Substitutions in a minibinder against a bacterial RNA-binding protein

The target is an RNA-binding protein from Pseudomonadota: MRILTLNLIGTYFHQIKAGTKTFEFRLRTPYWRTRLEGRTYDMVRVCWGYPKKGDAEREILIPWLGFEEQTIEHEHFGDLPVDVFAIRVRAEGSGTPRTH

The starting design is a 94-residue minibinder: MEKEKKQVKELIEILEDALKKKNYSADEFQNYPENQSIYAYLRQGPYKSLGLEEEGKEVLKMMESLTEDSKPEEVEKVKKAALEFLKIVLKKLQ

Structure prediction before any mutation:
């Protein structure tokens, strides 16, 4: 079984757990190109921080839904658009968005 | 100029906190969302207008060379190099 692990701040972890976040973003760096380009996974392990082994409250397992390349603007990255991998963490058509 | 100073100060705080906590995981440095801001800043290179292009490229190269198998001392060295570089950038922005 091939599992991609993503380590997140609590805010993003809870958004994924609640189903309100569609994509988790990573910059298109050599590290992430190696992990994503030309590869497939079975599952994504989404972690709140770096939990100790067996801490089920800080870890959820979701199916691998792929990724897409996007160029986004984000306050944390400054004034210029950044190129990212948008890793899908919510299935399309899975329900009504939690925000308007 | 004030927005860039604020950004650089925030990046310095991220690195100082990581070093204080002795967080020397290479995977954390490449995977954790707060650290993506450091990487984005170095790749965008706003410091190039300050005459720091070669220094910034060297730090970026060091960061990009880390793997999940990198030793803690290598990660510590890279985090310290990034911190020292950003302090130089901040000084030039004053």
């Amino acid at each position: 079984m091939r599992i991609l692990t993503l380590n997140l701040i609590g805010t993003y972890f809870h958004q994924i757990k609640a189903g309100t976040k569609t994509f988790e973003f990573r910059l298109r760096t050599p590290y992430w190109r190696t992990r994503l380009e030309g590869r497939t996974y079975d599952m994504v392990r989404v972690c709140w921080g770096y939990p100790k082994k067996g801490d089920a409250e800080r870890e959820i397992l979701i199916p691998w839904l792929g990724f897409e390349e996007q160029t986004i603007e984000h306050e944390h990255f400054g004034d210029l658009p950044v190129d990212v991998f948008a890793i899908r963490v919510r299935a399309e058509g899975s329900g009504t968005p939690r925000t308007h | 100029m004030e927005k860039e100073k604020k950004q650089v100060k925030e990046l310095i705080e991220i690195l100082e906190d990581a070093l204080k906590k002795k967080n020397y995981s290479a995977d954390e440095f490449q995977n954790y969302p707060e650290n993506q801001s450091i990487y984005a800043y170095l790749r965008q290179g706003p410091y190039k207008s300050l005459g720091l292009e070669e220094e910034g490229k060297e730090v970026l190269k060091m960061m990009e060379s880390l793997t999940e198998d990198s030793k803690p001392e290598e990660v510590e060295k890279v985090k310290k190099a990034a911190l020292e570089f950003l302090k130089i950038v901040l000084k030039k922005l004053q």

The target site includes a helix bearing Tyr31, Trp32 and Arg35, strand residues Asn7, Leu8, Arg26 and Leu27, and loops presenting Ile9, Tyr50, His76 and Phe77. The binder meets it mainly with helices 2 and 3 and the loop between them. All structures and binding outcomes here are computed predictions, not measurements. Each variant is made from and compared with the current lead, the best design so far.

Binder Pro33, in helix 3, rests against target Leu8 and Tyr12. With P33Y, would the binder be predicted to hold on more firmly?

Result: No, about as firmly as before, so the starting design stays. The tyrosine contacts target Tyr12, His76 and Phe77, hydrogen-bonds to His74, and pairs backbone to backbone with Asn7. These gains may only offset the loss of proline's rigidity and its contact with target Leu8.

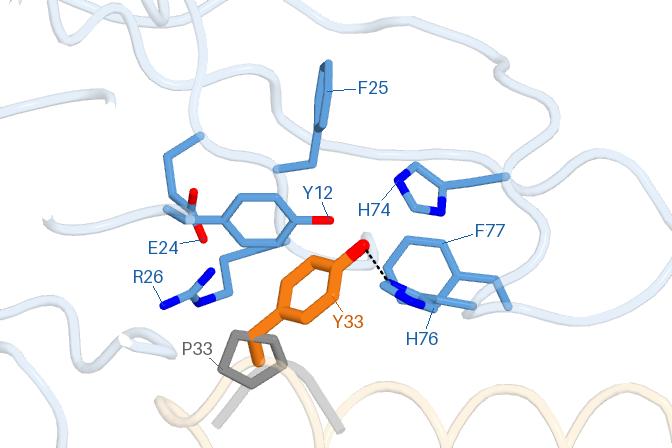
P33Y, with the old side chain in gray, the new one in orange, and target residues including Tyr12, His74, His76 and Phe77 in blue. Each close-up shows one of several predicted models, with close polar atoms joined by dashes; the text follows the consensus of the predictions, so the two can differ.

Binder Asn31, in helix 2, hydrogen-bonds to target Asn7 and Arg26 and lies against Trp32. What is the expected effect of N31H?

Result: It is expected to diminish binding. The variant cannot be placed reliably on the target, but a plausible reason is that a rigid ring is too bulky here.

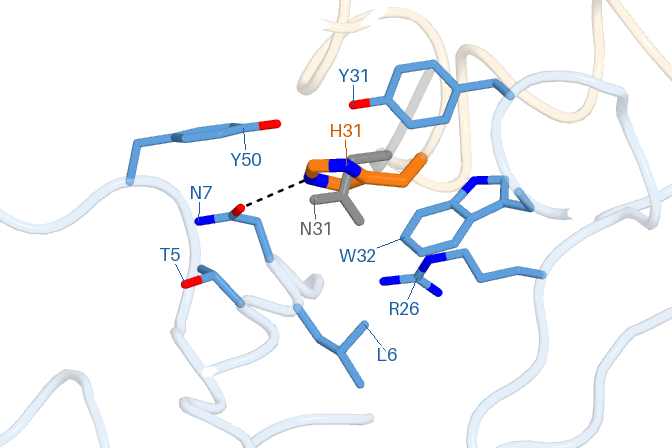
N31H beside target Asn7, Arg26 and Trp32.

In binder helix 3, Ser37 hydrogen-bonds to the backbone of target His76, Tyr39 touches target Leu27 and Thr29, and Gln44 bonds to the backbone of target Phe77 and touches Leu80. Is S37F/Y39W/Q44W a gain, a loss or neutral?

Result: A predicted loss, with no dependable bound structure. The large aromatics may crowd this face of the helix, though no single substitution can be blamed.

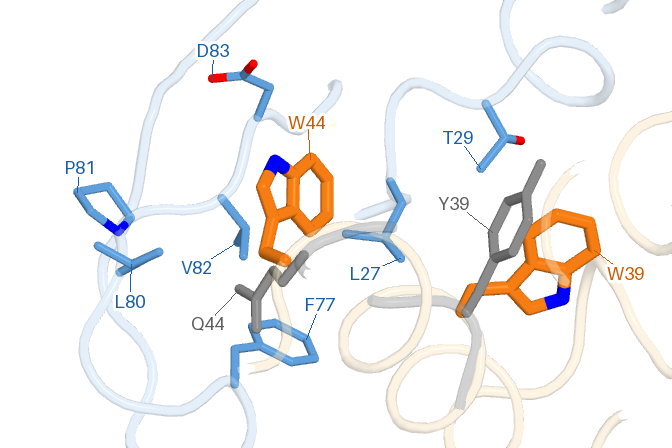
Q44W and Y39W with target Leu27, Thr29, Phe77 and Leu80.

Binder Gln36, in helix 3, sits among target Arg26, Leu27 and Phe77 and hydrogen-bonds to the Leu27 backbone. Is Q36Y a stronger predicted binder than the current lead?

Result: No, it is predicted to be weaker, and its placement is uncertain. Tyrosine probably cannot reproduce the fit and hydrogen bond of the slimmer amide.

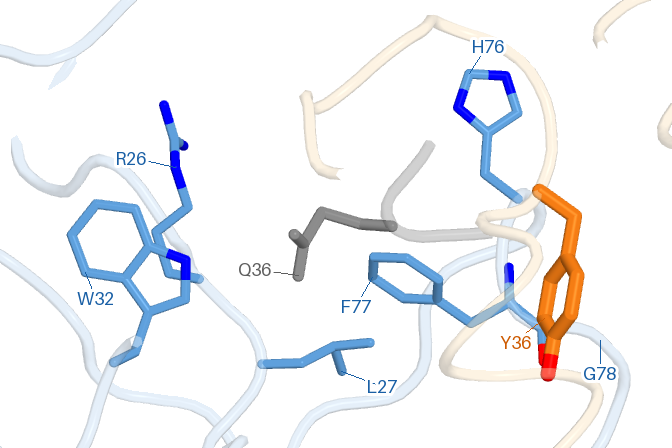
Q36Y laid onto the earlier design's pose, near target Arg26, Leu27 and Phe77.

In binder helix 2, Asp27 hydrogen-bonds to target Tyr31 and forms a salt bridge with Arg35. Binder Gln30 touches target Tyr31 and makes a backbone hydrogen bond to Trp32. Does D27Y/Q30R favor or disfavor binding?

Result: It is predicted to disfavor binding, and the new contacts are unclear. Removing an acid and adding a positive charge near target Arg35 may spoil the charge match.

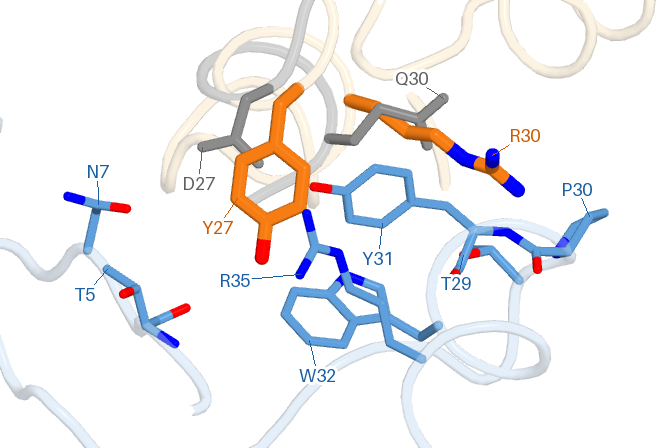
D27Y/Q30R laid onto the earlier design's pose, near target Tyr31, Trp32 and Arg35.

Binder Gln7, in helix 1, only grazes target Phe77 and Gly78. Would Q7R give a firmer hold?

Result: Yes, the predicted hold is firmer, and this becomes the current lead. The arginine lies against both residues and hydrogen-bonds to the backbone of target Phe77, probably helped by its longer reach. Elsewhere, binder Asp27 gains a backbone hydrogen bond to target Tyr50 and loses its salt bridge with Arg35.

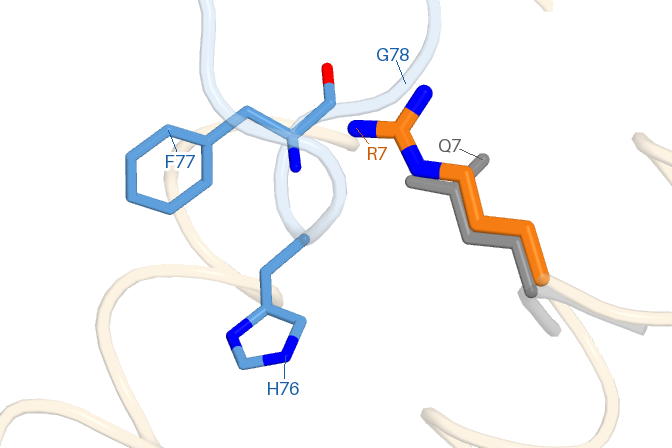
Q7R beside target His76, Phe77 and Gly78.

Binder Gln30 meets target Tyr31 and Trp32. What effect is expected from Q30N, which shortens the side chain by one carbon?

Result: It is expected to diminish binding. Asparagine keeps the same local contacts, but binder Arg7 no longer lies against target Phe77. That distant change may contribute, since the contacts at position 30 do not explain the drop.

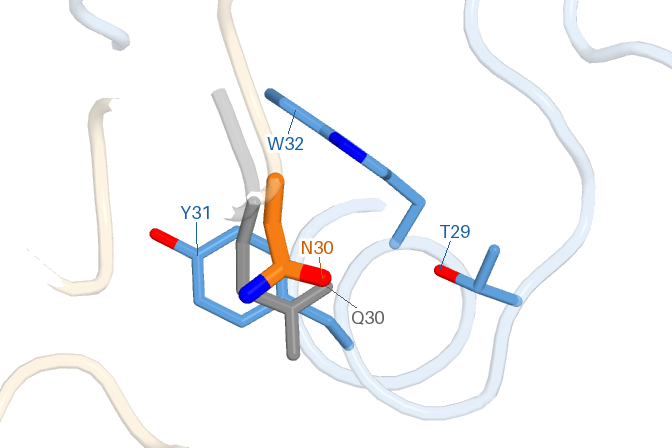
Q30N with target Thr29, Tyr31 and Trp32.

Binder Ser25, in the loop before helix 2, has no lasting contact with the target. Does S25P count as a gain, a loss or neutral?

Result: A predicted loss, without a trustworthy model of the complex. Proline restricts the backbone and lacks serine's hydroxyl, so it might disturb the start of helix 2.

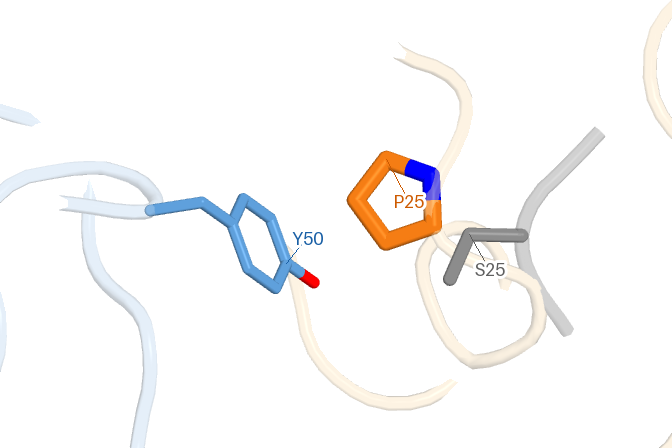
S25P with target Tyr50.

In the current lead, binder Asn31 hydrogen-bonds to target Thr5, Asn7 and Arg26 and presses against Asn7 and Trp32. Is the N31S variant a stronger predicted binder?

Result: Yes, it is predicted to be stronger and is carried forward. Serine gives up those hydrogen bonds and simply touches target Arg26. Binder Asp27, Gln30 and Tyr32 gain contacts with target Tyr31, Thr29 and Tyr50, respectively, while some others lapse, including that of binder Tyr32 with target Asn7. Together with the histidine result, this suggests that a small residue here lets its neighbors settle better.

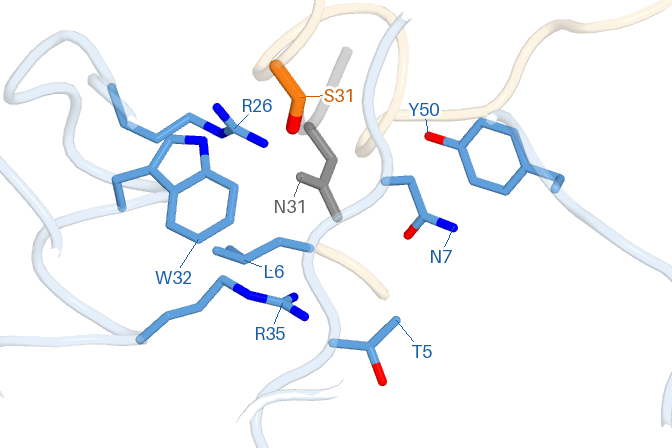
N31S among target Thr5, Asn7, Arg26 and Trp32.

Binder Asp27 now hydrogen-bonds to target Tyr31 and Tyr50, while binder Gln30 bonds to target Thr29 and Trp32. Both lean on target Tyr31. Does D27E/Q30R favor or disfavor binding?

Result: It strongly disfavors predicted binding, and no reliable arrangement emerges. The acid is retained, so its extra length or the arginine's bulk and charge may be responsible. Q30R also appears in the earlier unfavorable pair, but neither variant isolates it.

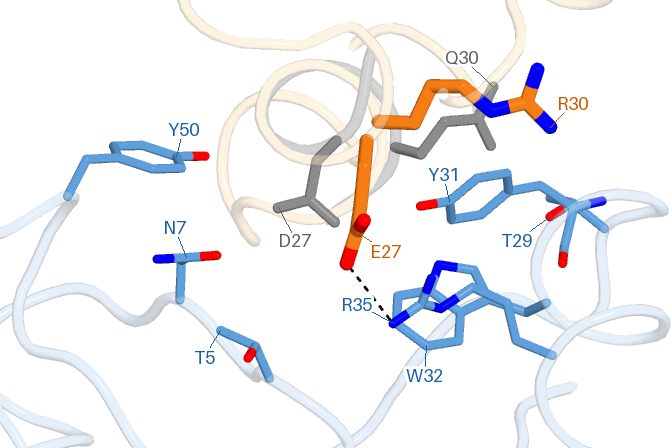
D27E/Q30R with target Thr29, Tyr31, Trp32, Arg35 and Tyr50.

With serine now beside it, binder Gln30 contacts target Thr29, Tyr31 and Trp32. Would Q30N hold the target more firmly in this setting?

Result: No, the predicted hold is about the same, and the current lead stays. Asparagine keeps the contacts with target Tyr31 and Trp32 but loses the bond to Thr29, and binder Ser31 parts from target Arg26. The cost of this substitution seems to depend on its surroundings.

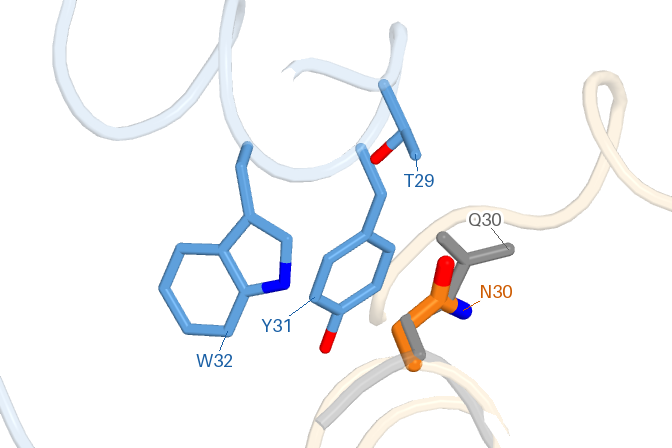
Q30N beside target Thr29, Tyr31 and Trp32.

Binder Glu34, in helix 3, makes no persistent target contact. What is E34H expected to do?

Result: It is expected to diminish binding. The histidine just brushes target His76, and binder Tyr32 regains contact with target Asn7. These contacts do not account for the decline.

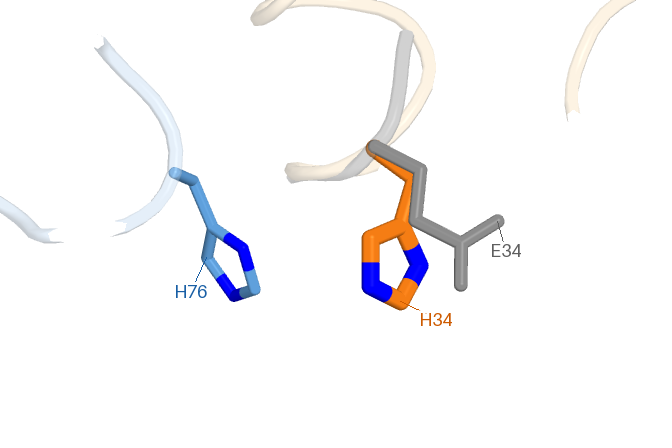
E34H near target His76.

Binder Asp17, in helix 1, has no regular target partner. Binder Gln30 contacts target Thr29, Tyr31 and Trp32, and binder Ser37 rests on target His76 and Phe77. Is D17E/Q30N/S37A a gain, a loss or neutral?

Result: A predicted gain, and all three substitutions are kept. Binder Glu17 stays out of the interface, and Asn30 again keeps its contacts except the one with target Thr29. Binder Ala37 meets the same target rings as serine did. Alanine favors helices and may suit that aromatic surface, but its share of the gain cannot be separated out.

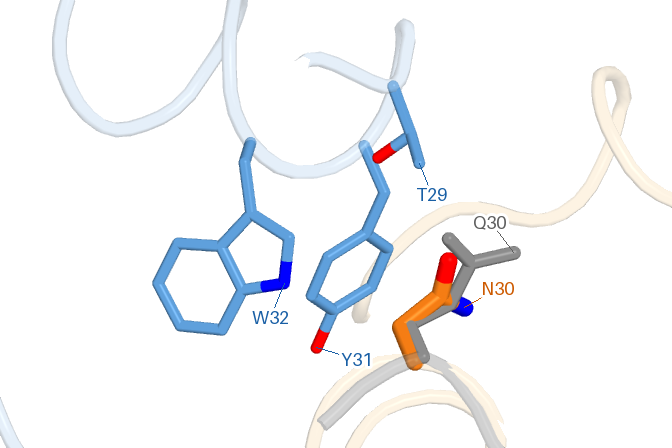
Q30N near target Thr29, Tyr31 and Trp32.

Neither binder Ile14, in helix 1, nor binder Asn23, in the following loop, touches the target consistently. Is I14V/N23E a stronger predicted binder than the current lead?

Result: Yes, it is computed to be stronger and takes over as the current lead. Neither new residue engages the target, so contacts offer no explanation. An indirect effect through helix packing or overall charge is possible.

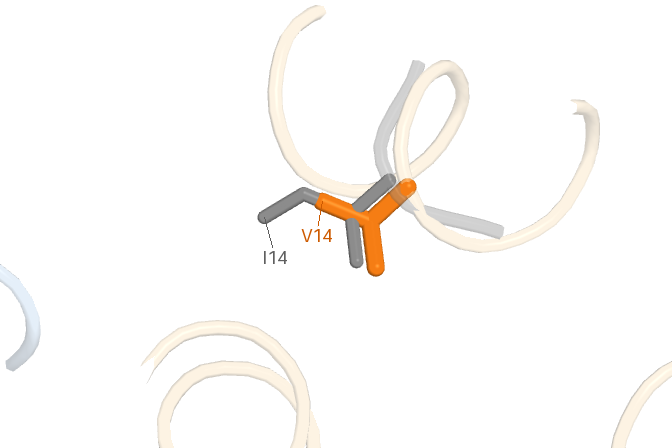
I14V, with no target residue close enough to be drawn.

Binder Glu28, in helix 2, lies against target Tyr50 and makes a backbone hydrogen bond to it. Binder Glu68, in a loop, touches target Tyr31 and Arg35, forming a salt bridge with the latter. Does E28Q/E68G favor or disfavor binding?

Result: It is predicted to disfavor binding greatly. Binder Gln28 keeps its contacts, but Gly68 scarcely reaches target Tyr31, and binder Asp27 loses its hydrogen bond to target Tyr50. The missing salt bridge is a likely contributor, although both substitutions remove a negative charge.

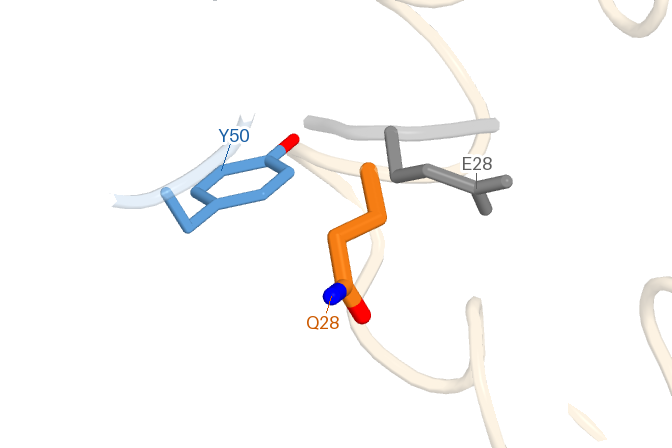
E28Q beside target Tyr50.

Binder Arg7 hydrogen-bonds to the backbone of target Phe77, and binder Tyr32, between helices 2 and 3, nestles against target Leu8, Ile9 and Tyr50. Would R7H/Y32V hold on more firmly?

Result: No, the predicted hold is far less firm. The histidine only skims target His76, Phe77 and Gly78, and the valine has no stable contact. Binder Asp27 and Asn30 pick up contacts with target Tyr31 and Thr29, respectively, while binder Glu68 loses its packing against target Arg35. Both new side chains are probably too short to replace the old ones.

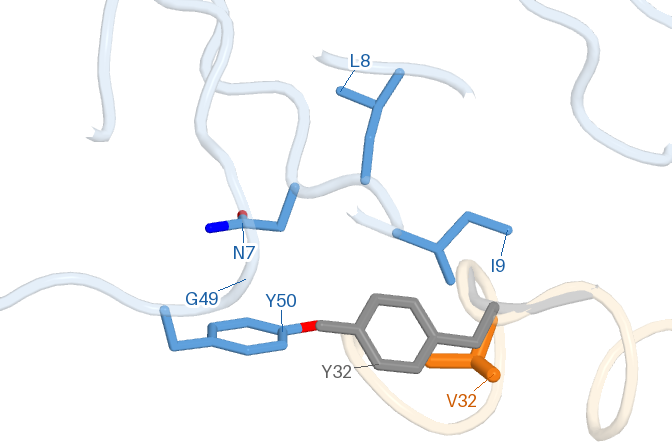
Y32V with target Leu8, Ile9 and Tyr50.

Binder Tyr32 covers target Leu8, Ile9 and Tyr50, while binder Glu68 touches target Tyr31 and pairs with Arg35. What is the expected effect of Y32S/E68K?

Result: It is expected to diminish binding sharply, and the bound geometry is unresolved. Serine removes the aromatic surface, and lysine could repel target Arg35. Either or both may be responsible.

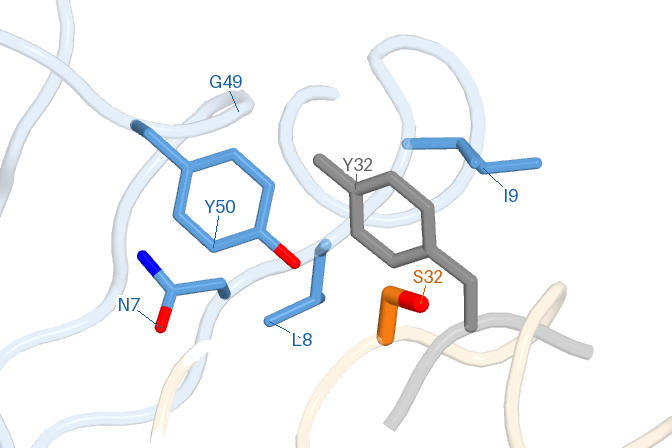
Y32S near target Leu8, Ile9 and Tyr50.

The best design overall carries Q7R/I14V/D17E/N23E/Q30N/N31S/S37A. Its interface is modelled with confidence, and it is predicted to bind far better than the starting design.

Its sequence is: MEKEKKRVKELIEVLEEALKKKEYSADEFNSYPENQAIYAYLRQGPYKSLGLEEEGKEVLKMMESLTEDSKPEEVEKVKKAALEFLKIVLKKLQ

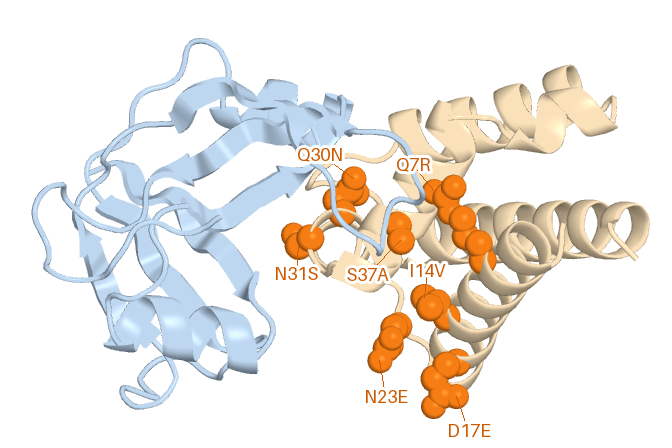
The whole final complex, with the target in pale blue, the binder in pale orange, and side chains that differ from the start as orange spheres.

What does this target want from a binder? The predictions favor acids at binder positions 27 and 68 facing target Arg35, with binder Glu28 against target Tyr50. They favor an aromatic residue at binder position 32 over target Leu8, Ile9 and Tyr50, and a slender glutamine at 36 bonding to the backbone of target Leu27. A long arginine at binder position 7 reaches the backbone of target Phe77, while a small serine suits position 31. The best design also has a neutral amide at 30 and alanines at 37 and 40 against target Phe77, and it retains binder Tyr39 and Gln44.

The predictions disfavor rings at binder positions 31 and 36, proline at 25 and histidine at 34. On the less specific evidence of combined substitutions, they also argue against arginine at 30, added bulk at 37, 39 and 44, a small residue at 32, and removing or reversing the charge at 68. Extra contacts alone do not ensure better predicted binding, and substitutions outside the interface can still matter.